# Shaping a minibinder for a lipocalin-like domain

The target is a lipocalin-like domain-containing protein from Sphingobacteriales.

Target sequence, possibly a single domain: MKIKMPSIKQVGILLGGFLFCSFQNQPSLKGTWEFVGGIYNGKKEGAPTEYALHRKYNITGYEAFAIEKGYKTQKYEAGNYVFKGDTCVDTETFSAQPSKITNIPIHYIYTLKNDTLTLKGTLPTGMKVEEYWRKMK

Starting binder: PLSSFTSKEDALAFLEDELSRIFPDDPEMKNAAISYFAEKLSKVDDDDDDIPEVFSFLIILARLAARKV

All structures and binding outcomes here are computed predictions, not measurements.

## Helix 3 and the chain ends

What does p.Pro1Asn/p.Pro52Leu/p.Phe57Ile/p.Leu61Arg do to the starting binder? It is predicted to be very harmful, so the starting design remains the parent, the best design so far. There, binder Phe57 and Leu61 in helix 3 together cover target Ala66, Gln74, Tyr76, Ala96 and Gln97, while the prolines lie by target Tyr71. The mutant cannot be placed reliably, and no single replacement can be blamed.

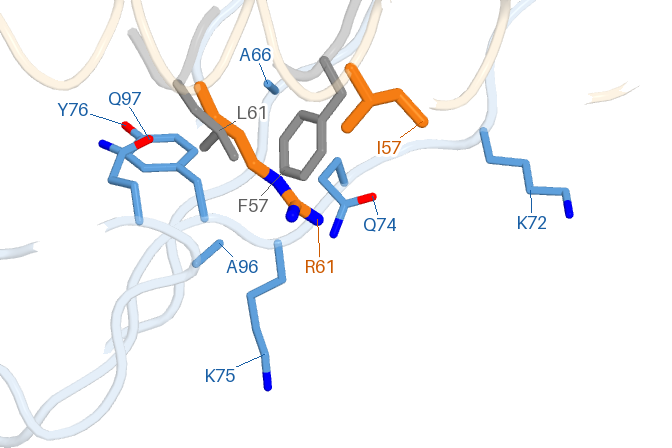
Binder p.Phe57Ile/p.Leu61Arg near target Tyr76, Ala96 and Gln97, with old side chains gray, new ones orange and target residues blue. Throughout, dashed lines are the polar contacts of just the one model drawn; the text counts only contacts that most of the models share.

How does p.Leu61His fare alone? The prediction is that it is harmful. Histidine keeps leucine's contacts with target Ala96 and Gln97, reaches Tyr76 and hydrogen-bonds to Gln97. Among other shifts, however, binder Phe57 leaves target Ala66, so the ring may disturb nearby packing.

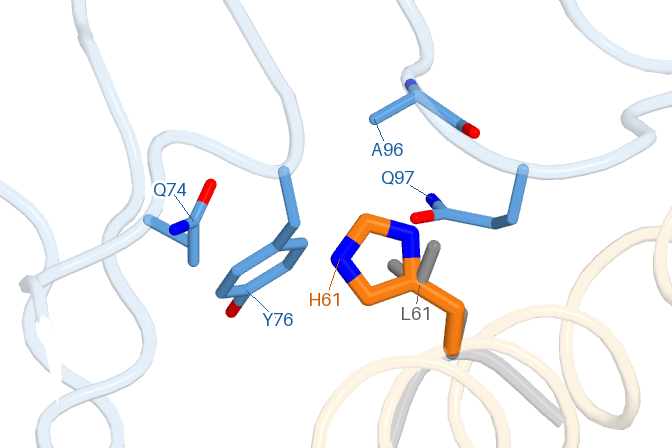
Binder p.Leu61His with target Tyr76, Ala96 and Gln97.

What follows from p.Ser56Leu, earlier in helix 3? This mutant is predicted to be very harmful. Leucine still lies against target Glu68 and Tyr71 but cannot make serine's hydrogen bond to Glu68, and the binder's N-terminus loses its hold on those residues. A small hydroxyl probably suits this acidic spot.

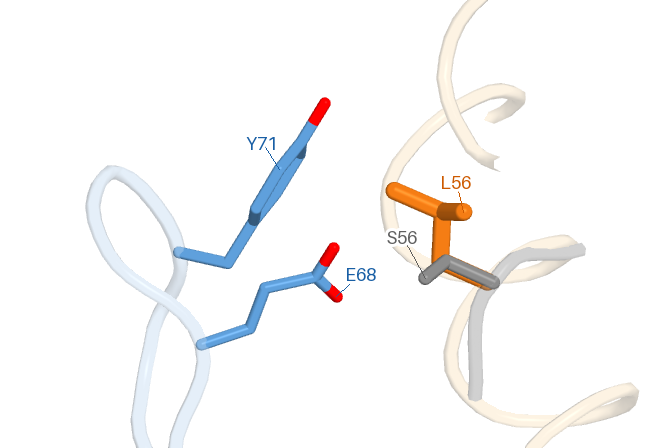
Binder p.Ser56Leu with target Glu68 and Tyr71.

In the N-terminal loop, what is the effect of p.Leu2Ala? It is predicted to be harmful. Leucine rests on target Glu50 and Tyr51, with a backbone hydrogen bond to Glu68. Alanine makes no lasting contact and seems too short to anchor the loop.

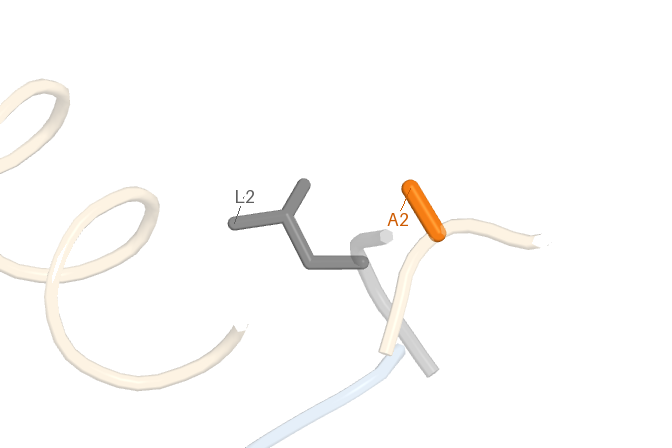
Binder p.Leu2Ala, with the old binder overlaid on the new pose.

Back in helix 3, how does p.Ile60Arg compare with the parent? A very harmful effect is predicted. Isoleucine nestles against target Tyr51 and Ala66, whereas the mutant has no dependable binding arrangement. A long, charged side chain is probably a poor match for this nonpolar patch.

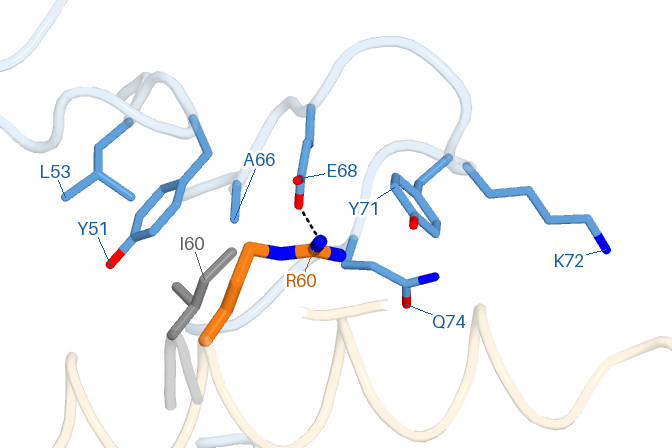
Binder p.Ile60Arg with target Tyr51, Leu53 and Ala66.

What happens with p.Val69Thr at the C-terminus? The replacement is predicted to be harmful. Valine grazes target Pro98, Lys100 and Thr125, and threonine only grazes Met127. The cost may arise next door, where binder Lys68 loses its salt bridges to target Glu77 and Glu92.

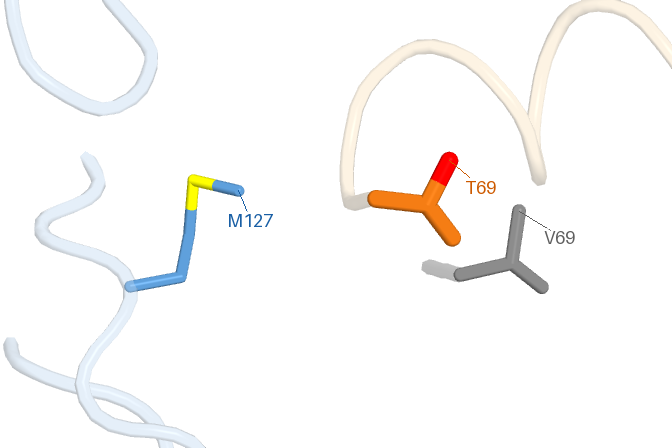
Binder p.Val69Thr near target Met127, with the old binder overlaid on the new pose.

How does helix 3 respond to p.Phe57Thr? It is predicted to be harmless but no improvement, so the parent stays. Phenylalanine spans target Ala66, Gln74, Tyr76 and Ala96, while threonine reaches only Gln74. The binder's N-terminal contacts loosen too, but a new salt bridge from binder Asp26 to target Lys100 may compensate.

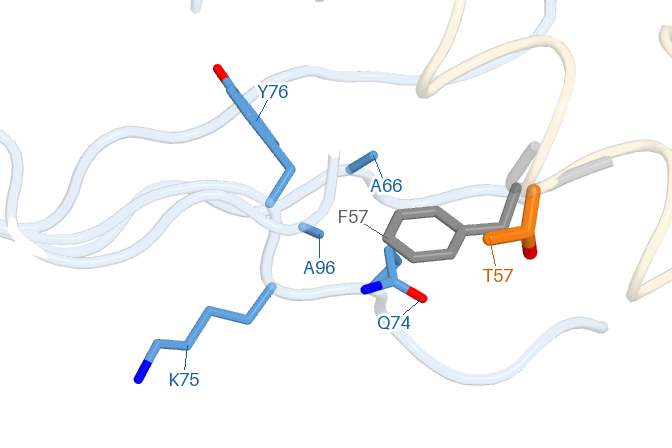
Binder p.Phe57Thr with target Ala66, Gln74, Tyr76 and Ala96.

What comes of p.Pro1Arg/p.Pro52Asp/p.Glu53Leu/p.Phe57Met? The combination is predicted to be very harmful. Binder Arg1 and Asp52 only skim the target. Leu53 stays on target Tyr71 but lacks glutamate's hydrogen bond to the target Lys72 backbone. Methionine keeps only target Gln74, and binder Ile60 leaves target Ala66. Any of these losses could contribute.

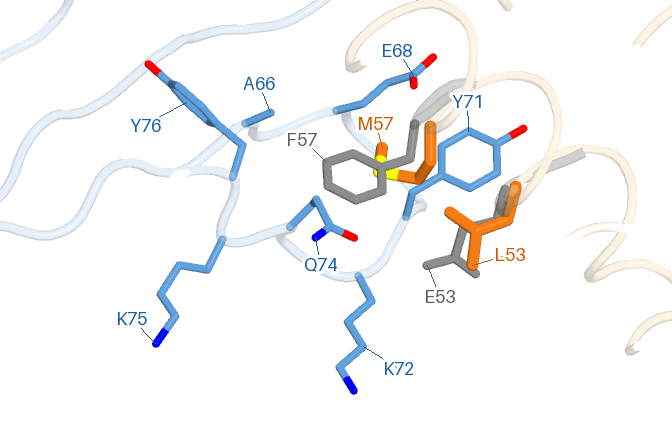
Binder p.Glu53Leu/p.Phe57Met with target Tyr71, Lys72 and Gln74.

## Around the target loop from Ala96 to Lys100

What does p.Ala62Val do in helix 3? It is predicted to be helpful, and this mutant becomes the parent. Alanine has no lasting contact, and valine merely brushes target Gln97. Elsewhere, binder Asp26 and Arg63 form salt bridges with target Lys100 and Glu50, respectively, and binder Met29 settles on target Pro98, while N-terminal contacts with target Glu68 and Tyr71 disappear. The added bulk may subtly reseat the binder.

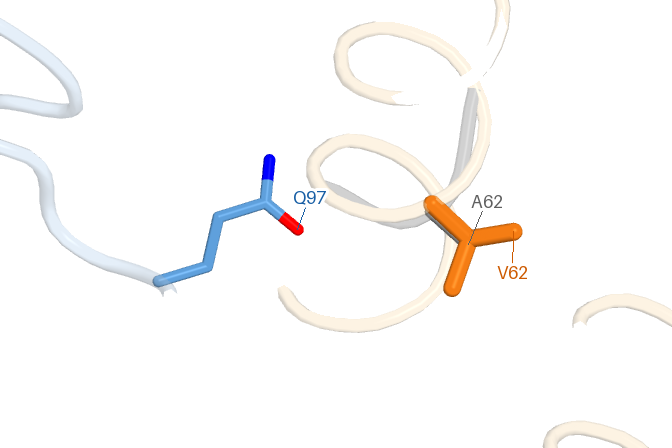
Binder p.Ala62Val with target Gln97.

Across helices 2 and 3, how does p.Ala32Gly/p.Phe37Val/p.Ile60Val/p.Ala65Val fare? This set is predicted to be very harmful, yielding no trustworthy complex. In the parent, binder Ile60 sits on target Tyr51 and Ala66, and the others lightly touch target Pro98 or Gln97. Lost packing or a helix loosened by glycine could be responsible, but the effects cannot be separated.

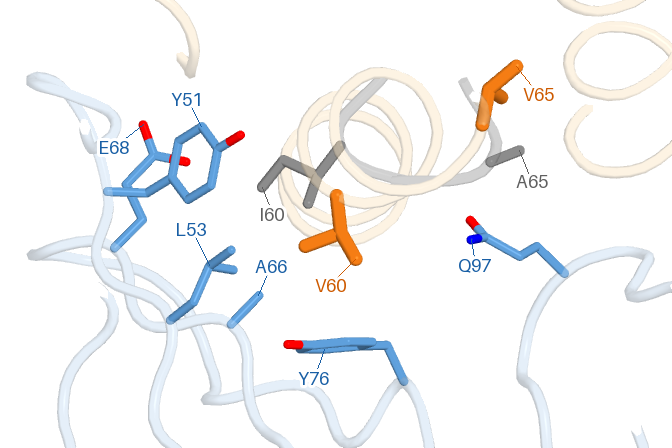
Binder p.Ile60Val/p.Ala65Val with target Tyr51, Ala66 and Gln97.

What about p.Asp26Glu, in the loop before helix 2? The mutant is predicted to be harmful. Either acid forms the salt bridge with target Lys100, so the contacts do not explain the preference for the shorter one.

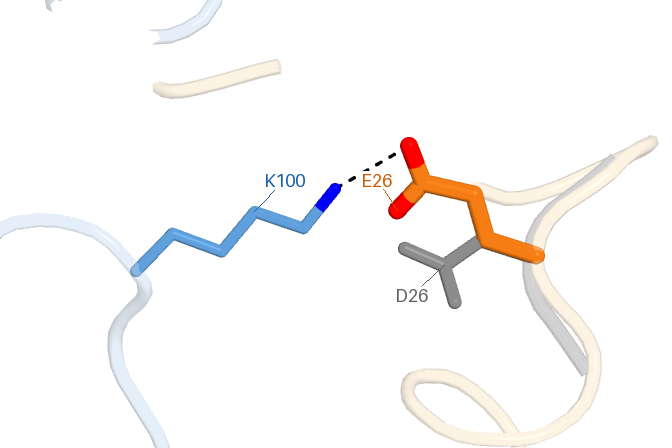
Binder p.Asp26Glu with target Lys100.

## The faces of helices 2 and 3

What is the effect of p.Ile60Thr? It is predicted to be very harmful. Isoleucine's packing against target Tyr51 and Ala66 gives way to an uncertain placement of the whole binder. Threonine is similarly branched but smaller and polar, which, together with the arginine result, suggests a need for nonpolar bulk.

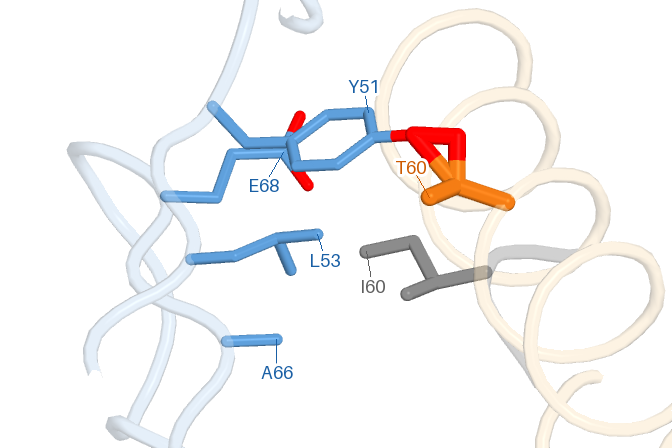
Binder p.Ile60Thr with target Tyr51, Leu53 and Ala66.

How does p.Phe37Met in helix 2 compare? This replacement is predicted to be helpful and joins Val62 in the parent. Old and new side chains alike just graze target Gln97, but binder Ala32 now rests on target Pro98. Flexible methionine may let the helix settle closer to that loop.

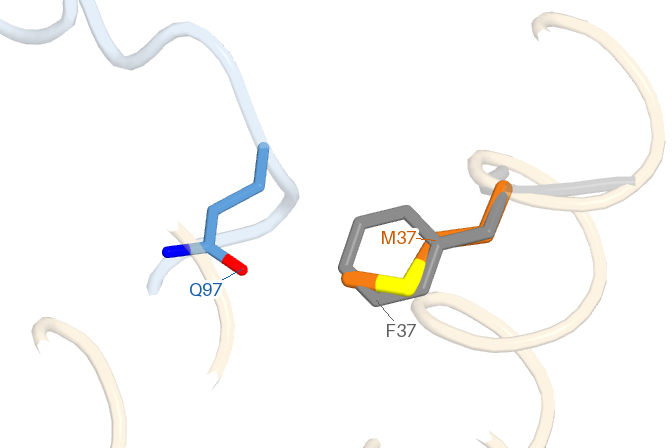
Binder p.Phe37Met with target Gln97.

What does p.Glu53Phe/p.Phe57Gln/p.Leu64Trp/p.Ala65Ile do along helix 3? A very harmful outcome is predicted, with no reliable docking. Phenylalanine cannot reproduce binder Glu53's hydrogen bond to target Lys72, and tryptophan may crowd binder Leu64's place against target Leu53 and Tyr76. The other replacements remove a packed ring and add bulk near target Gln97, leaving the cause unresolved.

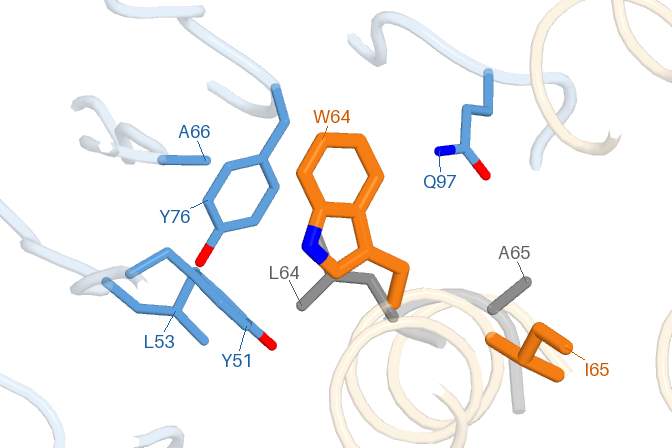
Binder p.Leu64Trp/p.Ala65Ile with target Leu53, Tyr76 and Gln97.

## The C-terminus and the interface rim

What results from p.Asp26Glu/p.Ser56Gln/p.Arg67Gln/p.Val69Phe? It is predicted to be very harmful, and the mutant's position on the target is uncertain. In the parent, binder Ser56 hydrogen-bonds to target Glu68, while binder Arg67 lies on target Phe35 and Tyr40 and pairs with Glu131. Losing that charge may matter, but it is not isolated, and p.Asp26Glu carries its own predicted cost.

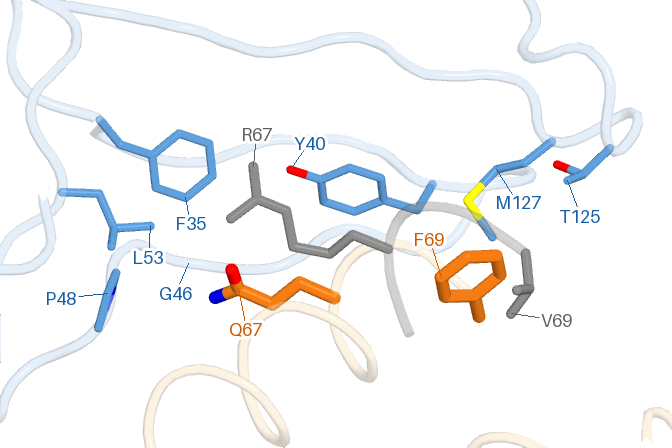
Binder p.Arg67Gln/p.Val69Phe with target Phe35, Tyr40, Thr125 and Met127.

How does the single replacement p.Val69Met fare? This mutant is predicted to be very harmful. Valine brushes target Thr125 and Met127, and methionine keeps no stable contact. So small a loss does not readily explain so large an effect.

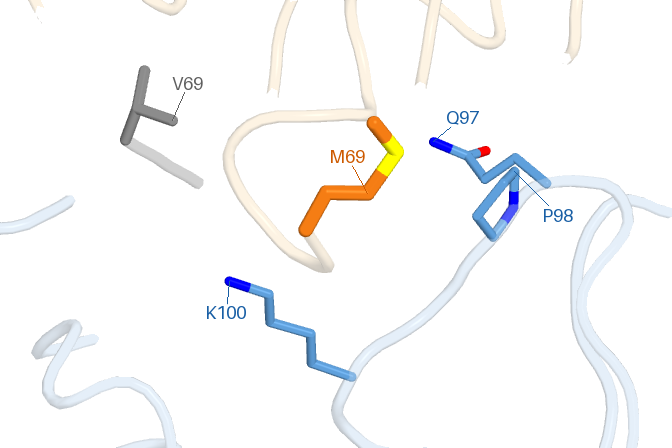
Binder p.Val69Met near target Gln97, Pro98 and Lys100, with the old binder overlaid on the new pose.

In helix 2, what follows from p.Asn31Asp? It is predicted to be harmless, without gain, and is not carried forward. Neither side chain steadily engages the target, which probably explains why the added charge matters little.

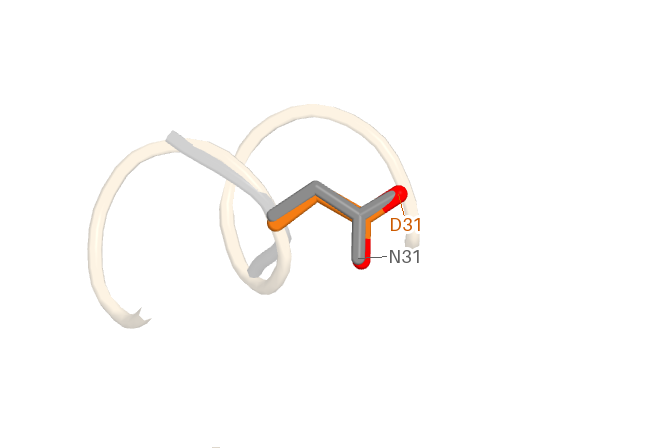
Binder p.Asn31Asp, with no target residue close enough to draw.

What happens with p.Phe14Tyr/p.Ala33Ser/p.Lys40Gln/p.Pro52Asn, spread over all three helices? The set is predicted to be helpful and enters the parent. Before and after, binder positions 14 and 40 lack lasting target contact, while 33 and 52 skim target Pro98 and Tyr71, respectively. The contacts do not explain the gain, and no one replacement can take the credit.

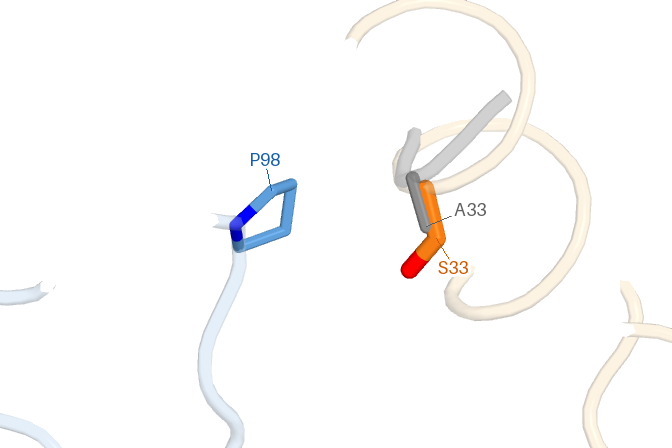
Binder p.Ala33Ser with target Pro98.

How does p.Val69Thr behave in this parent? Here it is predicted to be harmless, though with no advantage, so valine stays. Threonine preserves valine's light touch on target Thr125 and Met127, and this time binder Lys68 loses no salt bridge. The effect of a replacement can thus depend on its background.

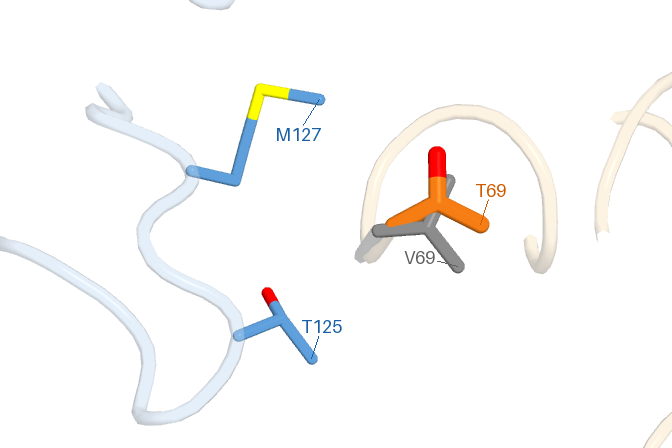
Binder p.Val69Thr with target Thr125 and Met127.

## The whole interface

The best design carries p.Phe14Tyr/p.Ala33Ser/p.Phe37Met/p.Lys40Gln/p.Pro52Asn/p.Ala62Val. It is predicted to be far better than the starting binder, with a confidently modelled interface.

Final binder: PLSSFTSKEDALAYLEDELSRIFPDDPEMKNASISYMAEQLSKVDDDDDDINEVFSFLIILVRLAARKV

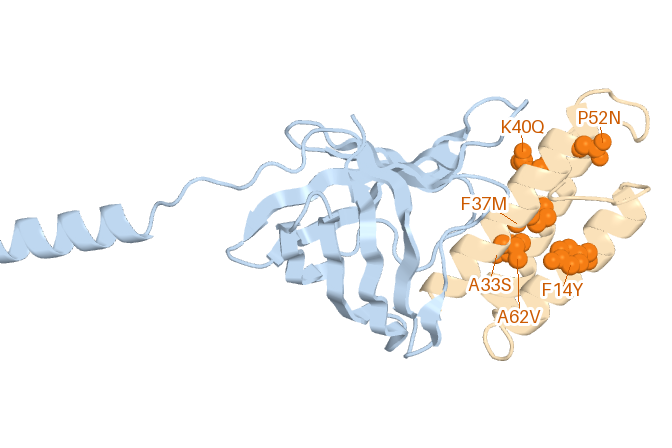
The final complex, with the target pale blue, the binder pale orange and side chains that differ from the start as orange spheres.

The predictions favor an interface carried by binder helix 3, with nonpolar side chains at its center: Ile60 on target Tyr51 and Ala66, Leu61 on target Ala96 and Gln97, and Leu64 on target Tyr76. Binder Phe57 packs broadly, although threonine is tolerated there in the starting design.

Around this center, they favor matched polar groups: a small hydroxyl at binder position 56 for target Glu68, and aspartate at binder position 26 for target Lys100. The modelled interface also pairs binder Glu53 with the target Lys72 backbone, Arg63 with target Glu50, Arg67 with target Glu45, and Lys68 with target Glu77 and Glu92, though none of these is tested alone. At the edges, binder Leu2 covers target Glu50 and Tyr51, and binder Met29, Ala32 and Tyr36 surround target Pro98.

Predicted gains come from positions with little direct contact, such as binder Val62 and Met37. The predictions disfavor a polar or charged residue at binder position 60, histidine at 61, leucine at 56, alanine at 2, glutamate at 26 and methionine at 69.